# Designing an antibody Fv against an EthD domain-containing protein

The target was an EthD domain-containing protein from Pleosporales.

Target sequence: MGELSSLPCIRVQLCLKKKDEVTDDFFHNYWKGNHVNLALENKNFVDCVIRYNQFHTSPRFKQAAGDFKIPVLEYDRIAEVWVKDIESWQSVVTDPTFVKAIAKDEDNFIKAPIHIMLGYDNTVICEAFNES

Starting heavy chain (HC) and light chain (LC), each numbered sequentially: VH: DVQLQESGPSLVKPSQTLSLTCSVTGDIRYAKGLSWIRKFPGNRLEYMGYVTVSGDTNYNPSLKSRISITRDTSKNQYYLDLNSVTTEDTATYYCANLFYGYWGQGTLVTVSA VL: DIVLTQSPATLSVTPGNSVSLSCRASQSVDTDLHWYQQKSHESPRLLIKYEDILESGIPSRFRGRGRGTRFRLSINSVETEDFGMYFCQQRSRHSVTFGGGTKLEIK

The predicted pose of the binder on its target:
């Protein structure tokens, strides 16, 4: 390591299921579009989050995953944010503006409960990133 | 902070296209997505539409047949085109981020022969 | 489309008195209702977001309340700087609309 060390980014994964009455196409388009805009319209979110990624799956991907003969997670989407520290993320999720905008909007298409994982990345292979 | 500035012609002839530009300066992290709003004589505000960070648009249904909102992220500029204008389109036009509460100063556009 | 109806259209008040402005939605907007002030020759200024959250820098004499279809903006002890137009705005789902406005003027 050089003269300086980096603090690891913390990765937050929020695992989501769609409500039964919501179609997969509606969830895909709404989450990708309208719901993202609510997050980007929150100053605390924008100040806290270094990277925001949306993981999408589908019945076809779930079927293909089943062919690997190990248990397939029953989630439909994973929201992923990379943050500098847990305290900043806690400040975002407890912000009344965030709660009224995001939590209320989620009730329209997301089935409770939302499950969470916290961790950090250890990138081992990044060929396209390093060679492009 | 974010600053918004409208620019374009102040006079447009009926049946032509009204074209305006909104230039965004400052901390553009807080300028994702942008709305166009107009104020008619008599102080009535009308939402015209917005464009998101991903380029998706949402338009007021009453304008949907003749409005186009676009953006150029490399220039931090947003554009309003309103086709087939009439004298009833005379208004002060604002660009705004309705979520952070940033508004331009507004530009008066008069539609007359 | 969700129609927002504001009342009264004009409200005359002596500085120091308190007032309450009404906004009624044609359909439920839950708490997705916001309030703007516009003074003469100025751009609109966001006062309150999501029903009752006061925007940074707005005096605490402004207060919002409501849910669903009925909302009120209260101004406790009106000051001379408060005169102007007040608009409610909703942003539910795929729709953004403004109310017709209430003009707050000196009595």
């Amino acid at each position: 390591m050089g003269e300086l060390s980096s603090l690891p980014c913390i990765r937050v994964q929020l695992c989501l299921k769609k409500k039964d009455e919501v179609t997969d196409d509606f969830f895909h388009n709404y989450w990708k579009g309208n719901h993202v805009n609510l997050a980007l319209e929150n100053k605390n979110f924008v100040d806290c989050v270094i990277r925001y990624n949306q993981f999408h799956t589908s019945p076809r991907f779930k079927q293909a995953a089943g062919d690997f003969k190990i248990p397939v997670l029953e989630y439909d989407r994973i929201a992923e944010v990379w943050v500098k520290d847990i305290e900043s993320w806690q400040s975002v999720v407890t912000d009344p503006t965030f709660v009224k905008a995001i939590a209320k909007d989620e009730d329209n298409f997301i089935k409770a409960p939302i499950h969470i994982m916290l961790g950090y990345d250890n990138t081992v292979i990044c060929e396209a990133f390093n060679e492009s | 902070d974010v600053q918004l500035q409208e620019s374009g012609p102040s006079l447009v002839k009926p049946s032509q296209t009204l074209s305006l530009t909104c230039s965004v300066t400052g901390d553009i992290r807080y300028a994702k997505g942008l709305s166009w709003i107009r104020k008619f004589p008599g102080n009535r505000l009308e939402y015209m539409g917005y464009v998101t960070v991903s380029g998706d648009t949402n338009y007021n249904p009453s304008l949907k047949s003749r409005i186009s909102i676009t953006r150029d992220t490399s220039k931090n500029q947003y554009y309003l085109d309103l086709n087939s204008v009439t004298t009833e389109d005379t208004a002060t036009y604002y660009c705004a981020n309705l979520f952070y509460g940033y508004w331009g100063q507004g530009t008066l556009v008069t539609v007359s022969a | 489309d969700i129609v927002l109806t504001q009342s009264p259209a004009t409200l005359s008040v002596t500085p120091g008195n308190s007032v309450s402005l009404s906004c009624r939605a044609s359909q439920s907007v839950d708490t997705d209702l916001h309030w703007y002030q516009q003074k003469s020759h100025e751009s609109p200024r966001l006062l309150i977001k999501y029903e009752d959250i006061l925007e940074s820098g707005i005096p605490s004499r402004f207060r919002g309340r409501g849910r669903g279809t009925r909302f009120r903006l209260s101004i406790n002890s009106v000051e001379t700087e408060d005169f102007g137009m007040y608009f409610c705005q909703q942003r539910s789902r795929h729709s953004v609309t403004f109310g017709g406005g209430t003009k707050l003027e000196i009595k």

Every structure and binding effect described here was predicted by computer, and none was measured at the bench.

## 1. HC Y100L

We begin in CDR-H3 with HC Y100L, which was predicted to boost binding. The tyrosine had rested against target Glu41, Asn42 and Lys43 and hydrogen-bonded to the backbone of Leu40. Leucine gave up that bond but kept the packing, which suggests that a compact aliphatic side chain suited this spot. Elsewhere, HC Arg29 gained a hydrogen bond to the backbone of target Val46, and HC Tyr50 gained one to target Asn34. This design became the incumbent, the best so far.

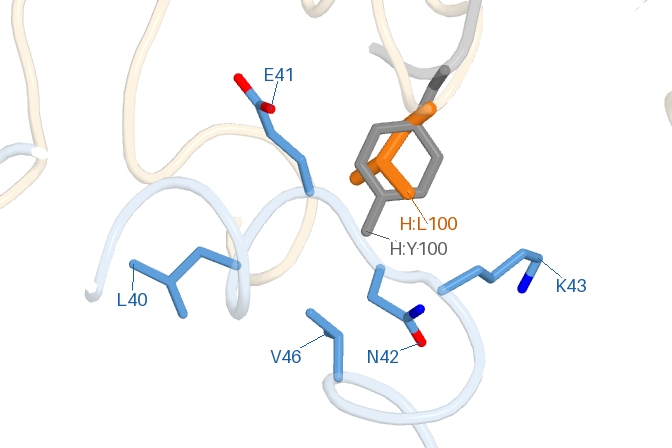
HC Y100L beside target Leu40 to Lys43 and Val46, with the old side chain gray, the new one orange and the target blue. In every panel, a dashed line is a polar contact in that particular model; the discussion ignores those that don't recur across predictions.

## 2. LC Y50L

LC Y50L, in CDR-L2, scored below the incumbent. Like tyrosine, leucine lay against target Thr97, Lys100 and Ala101 and made a backbone hydrogen bond to Lys100, so the local contacts did not explain the drop. Farther away, LC Arg93 picked up target Tyr30, but LC His94 lost target Tyr30 and Asn34, and HC Ser54 stopped packing against target Lys32.

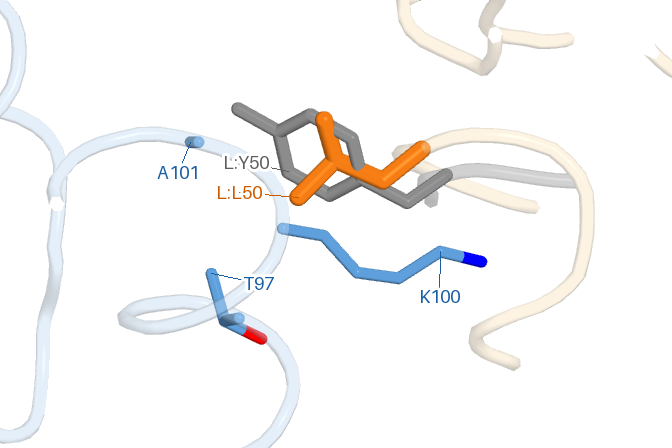
LC Y50L with target Thr97, Lys100 and Ala101.

## 3. HC Y30F

In CDR-H1, HC Y30F was predicted to diminish binding. Tyrosine had hydrogen-bonded to target Lys43 and Asp47 while leaning on Val46 and Asp47. Phenylalanine packed against Lys43 and Val46 but made neither bond. Since the swap removed only a hydroxyl, that group probably mattered between these charged neighbors.

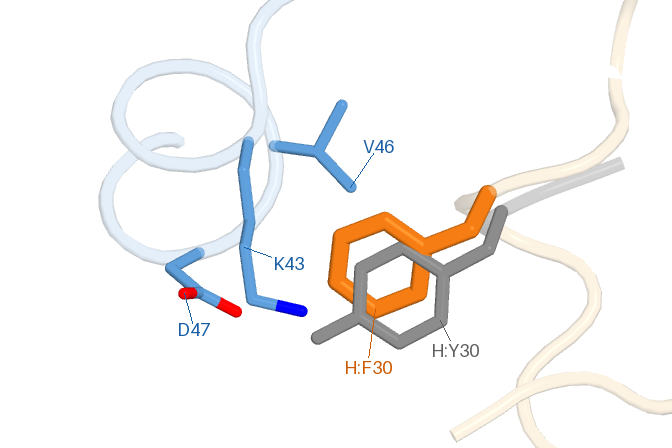
HC Y30F with target Lys43, Val46 and Asp47.

## 4. HC Y50N / LC D30A / LC R91G

The combination HC Y50N / LC D30A / LC R91G scored below the incumbent. In CDR-H2, HC Asn50 only brushed target Asn37, where tyrosine had hydrogen-bonded to Asn34. In CDR-L1, alanine gave up the salt bridge from LC Asp30 to target Lys104, and in CDR-L3, glycine removed the one from LC Arg91 to target Glu41. Losing these polar partners plausibly hurt, though the cost could not be divided among the swaps.

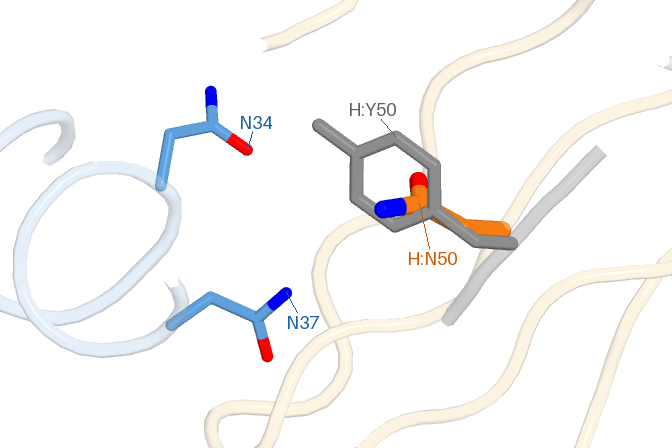
HC Y50N with target Asn34 and Asn37.

## 5. HC V53Y / HC S54L / HC F99M

HC V53Y / HC S54L / HC F99M was predicted to boost binding and became the incumbent. In CDR-H2, Val53 had touched only target Leu40, while the larger Tyr53 also reached Val36 and hydrogen-bonded to the backbone of target Lys32. HC Leu54 stayed against that lysine, without serine's bond to its backbone. In CDR-H3, Met99 took over phenylalanine's packing on target Glu41.

Broader coverage of the helix may have outweighed the losses, which included HC Tyr50's bond to target Asn34, but no single swap could claim the gain.

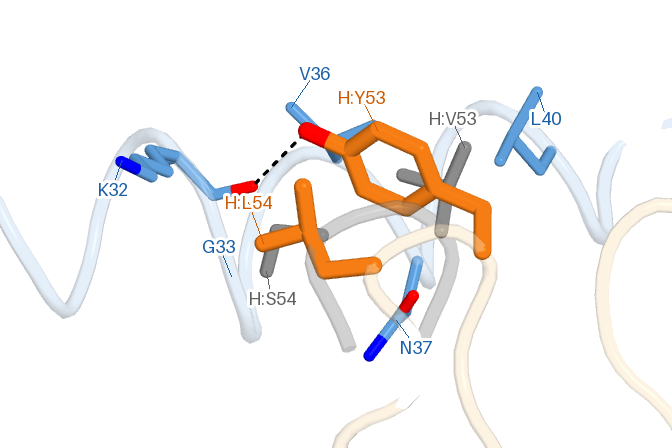
HC V53Y / HC S54L with target Lys32, Gly33, Val36, Asn37 and Leu40.

## 6. HC Y30K

Back in CDR-H1, HC Y30K scored below the new incumbent. Lysine formed a salt bridge with target Asp47 and still touched Val46, but lost tyrosine's contact with Lys43. Another salt bridge appeared between LC Glu55 and target Lys43. Apparently, the added charge pairing could not replace a ring that spanned the whole patch.

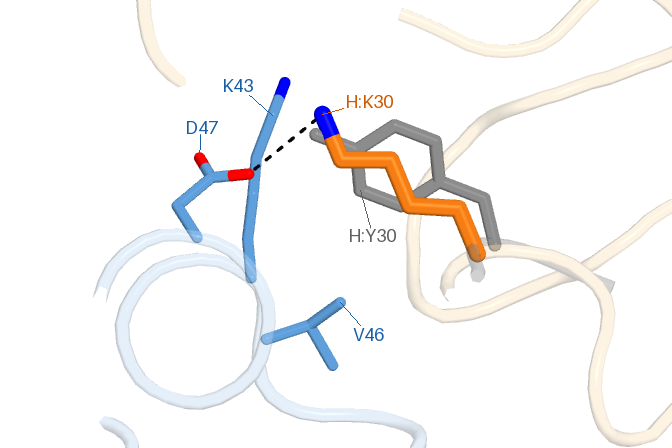
HC Y30K with target Lys43, Val46 and Asp47.

## 7. HC Y53I / LC Y50L / LC R93H

HC Y53I / LC Y50L / LC R93H was predicted to diminish binding sharply. HC Ile53 merely grazed target Leu40, losing tyrosine's hold on Val36 and the Lys32 backbone, and HC Leu54 came off target Lys32 too. LC Leu50 still lay along target Lys100 and Ala101 and touched Thr97, while neither arginine nor histidine at LC 93, in CDR-L3, had a lasting partner. The retreat of CDR-H2 was a likely contributor, although LC Y50L had already fared poorly alone.

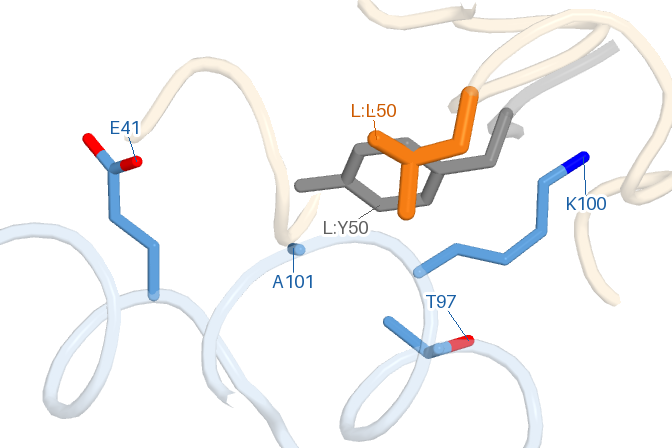
LC Y50L with target Glu41, Thr97, Lys100 and Ala101.

## 8. HC Y30W

With HC Y30W, the design scored below the incumbent. Tryptophan covered target Val46 and Asp47, but lacked tyrosine's hydrogen bond to Asp47 and its packing against Lys43. A larger ring with a donor of its own thus seemed a poorer geometric match.

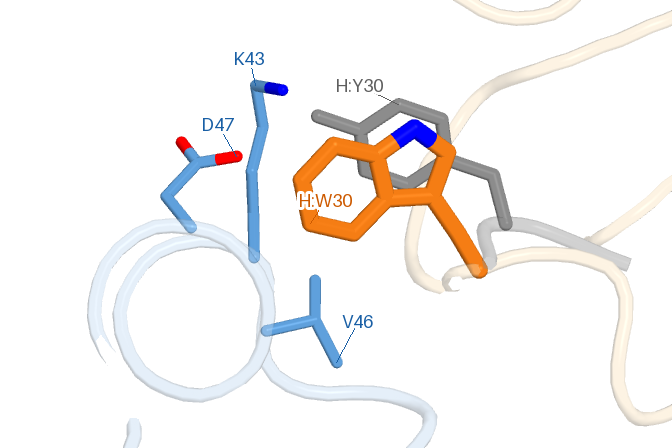
HC Y30W with target Lys43, Val46 and Asp47.

## 9. HC R29L / HC L100Y / LC T31W

HC R29L / HC L100Y / LC T31W scored far below the incumbent. In CDR-H1, Leu29 still touched target Val46 but lost arginine's bond to its backbone and the salt bridge to Asp47. HC Tyr100 regained its bond to the backbone of target Leu40, while HC Lys32 lost contact with that residue. In CDR-L1, Trp31 packed against target Lys100 and Lys104, which threonine had only skimmed, and bonded to the Lys100 backbone.

These new contacts did not rescue the design. Losing the arginine and undoing the swap from step 1 may both have contributed.

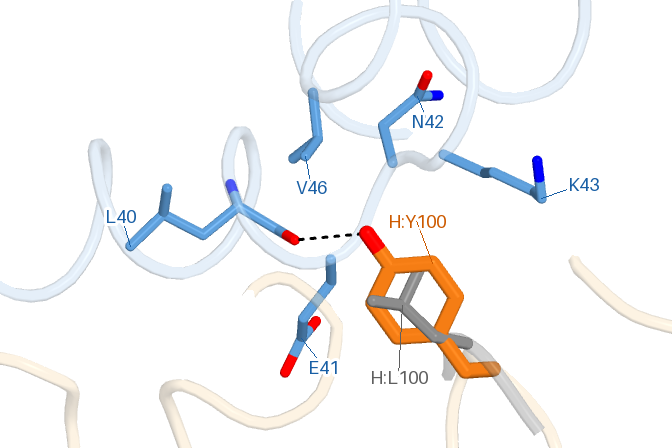
HC L100Y with target Leu40 to Lys43 and Val46.

## 10. HC Y53F / HC L100F

A steep loss of binding was predicted for HC Y53F / HC L100F. Lacking the hydroxyl, HC Phe53 kept target Leu40 but lost Val36 and the bond to the Lys32 backbone. HC Phe100 had no stable contact where leucine had covered target Glu41 to Lys43. HC Asn97 and Leu98 formed hydrogen bonds to target Glu41 while LC Arg91 lost its salt bridge there, hinting that CDR-H3 had shifted. Either swap, or both, could have been responsible.

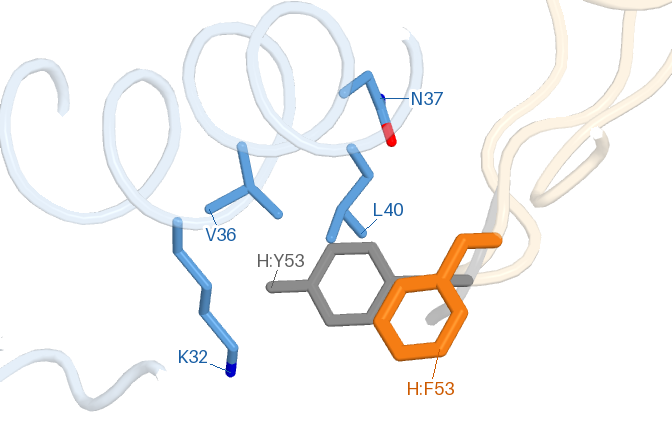
HC Y53F with target Lys32, Val36, Asn37 and Leu40.

## 11. HC L100I

HC L100I scored about level with the incumbent, which stayed in place. Isoleucine lay against target Glu41, Asn42 and Lys43 just as leucine had. This spot, where a helix meets a loop, seemed to accept either branching pattern in an aliphatic side chain of this size.

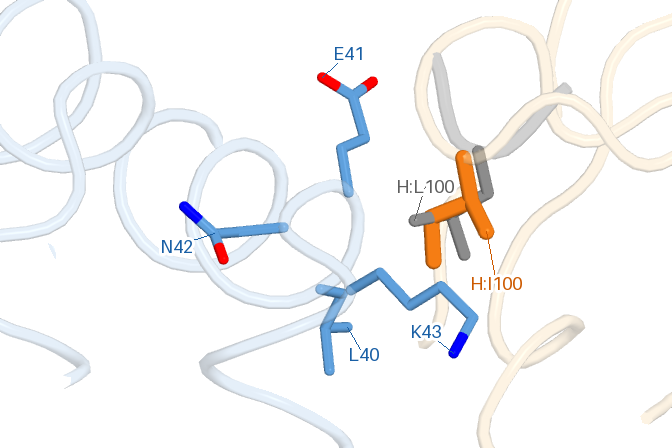
HC L100I with target Leu40, Glu41, Asn42 and Lys43.

## 12. HC Y30Q / HC L54I

HC Y30Q / HC L54I was predicted to diminish binding greatly. Glutamine hydrogen-bonded to target Lys43 and Asp47, but of the residues tyrosine had packed against, it kept only Val46. Neighboring HC Arg29 also stopped packing there. HC Ile54 touched target Lys32 much as leucine had. Hydrogen bonds without the ring may have been insufficient at HC 30, though a cost from the isoleucine could not be excluded.

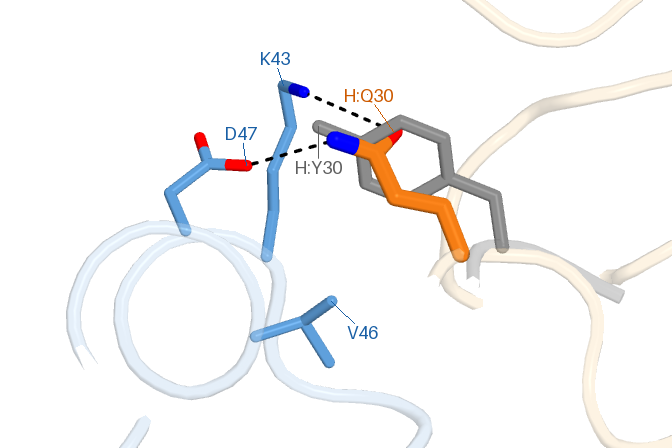
HC Y30Q with target Lys43, Val46 and Asp47.

## 13. HC T52D / HC L98I

The pair HC T52D / HC L98I scored above the incumbent and replaced it. In CDR-H2, Thr52 had simply rested against target Asn37, whereas Asp52 hydrogen-bonded to it, a natural pairing of carboxylate and amide. In CDR-H3, neither Leu98 nor Ile98 engaged the target consistently. The new bond was the visible explanation, but isoleucine might have helped by shaping the loop.

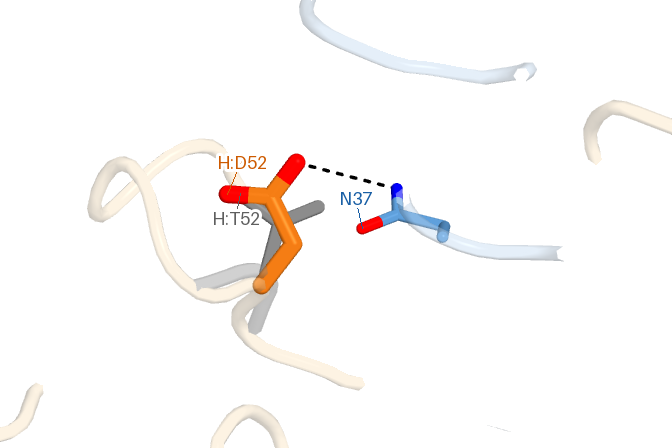
HC T52D with target Asn37.

## 14. HC R29V / HC Y53V

HC R29V / HC Y53V scored far below the incumbent. HC Val29 kept touching target Val46 but could not supply arginine's bond to its backbone, and HC Tyr30 stopped packing against target Asp47. HC Val53 contacted target Val36 and Leu40 and made a backbone hydrogen bond to Asn37, but lost tyrosine's bond to the backbone of target Lys32. Both swaps removed long side chains that reached the target's backbone, a plausible shared cause.

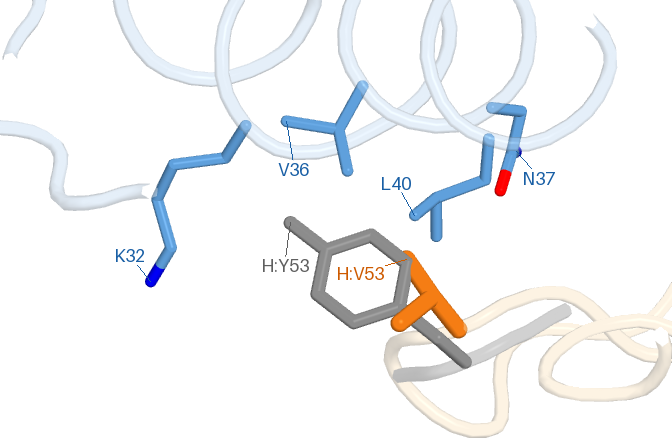
HC Y53V with target Lys32, Val36, Asn37 and Leu40.

## What the predictions favored

The best design came from step 13 and carried HC T52D / V53Y / S54L / L98I / F99M / Y100L, with the LC unchanged. It scored far above the start, and its interface was modelled with confidence.

Final sequences: VH: DVQLQESGPSLVKPSQTLSLTCSVTGDIRYAKGLSWIRKFPGNRLEYMGYVDYLGDTNYNPSLKSRISITRDTSKNQYYLDLNSVTTEDTATYYCANIMLGYWGQGTLVTVSA VL: DIVLTQSPATLSVTPGNSVSLSCRASQSVDTDLHWYQQKSHESPRLLIKYEDILESGIPSRFRGRGRGTRFRLSINSVETEDFGMYFCQQRSRHSVTFGGGTKLEIK

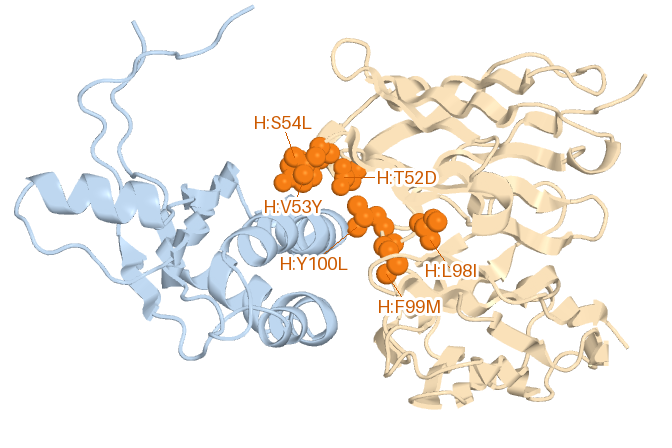
The final complex, with the target pale blue, the binder pale orange and the side chains that differ from the start as orange spheres.

The clearest preferences came from single swaps. At HC 30, the predictions favored tyrosine, which combined packing and hydrogen bonding across target Lys43, Val46 and Asp47. At HC 100, they favored leucine or isoleucine against target Glu41 to Lys43. At LC 50, tyrosine was preferred to leucine along target Thr97 to Ala101.

Combined swaps gave less certain support to HC Tyr53 and Arg29, which reached the backbone at target Lys32 and Val46, and to HC Asp52 opposite target Asn37. HC Leu54 and Met99 supplied packing against target Lys32 and Glu41. Around them, the LC matched the target's charges, with Asp30 facing Lys104, Arg91 facing Glu41, and the never-varied Glu51 and Asp52 facing Lys100.

The predictions argued against replacing either HC Tyr30 or Tyr53, putting an aromatic ring at HC 100, trading HC Arg29 for a hydrophobic residue, or stripping out the salt bridges. Overall, they favored side chains that lay along the target's helices while meeting its exposed polar groups.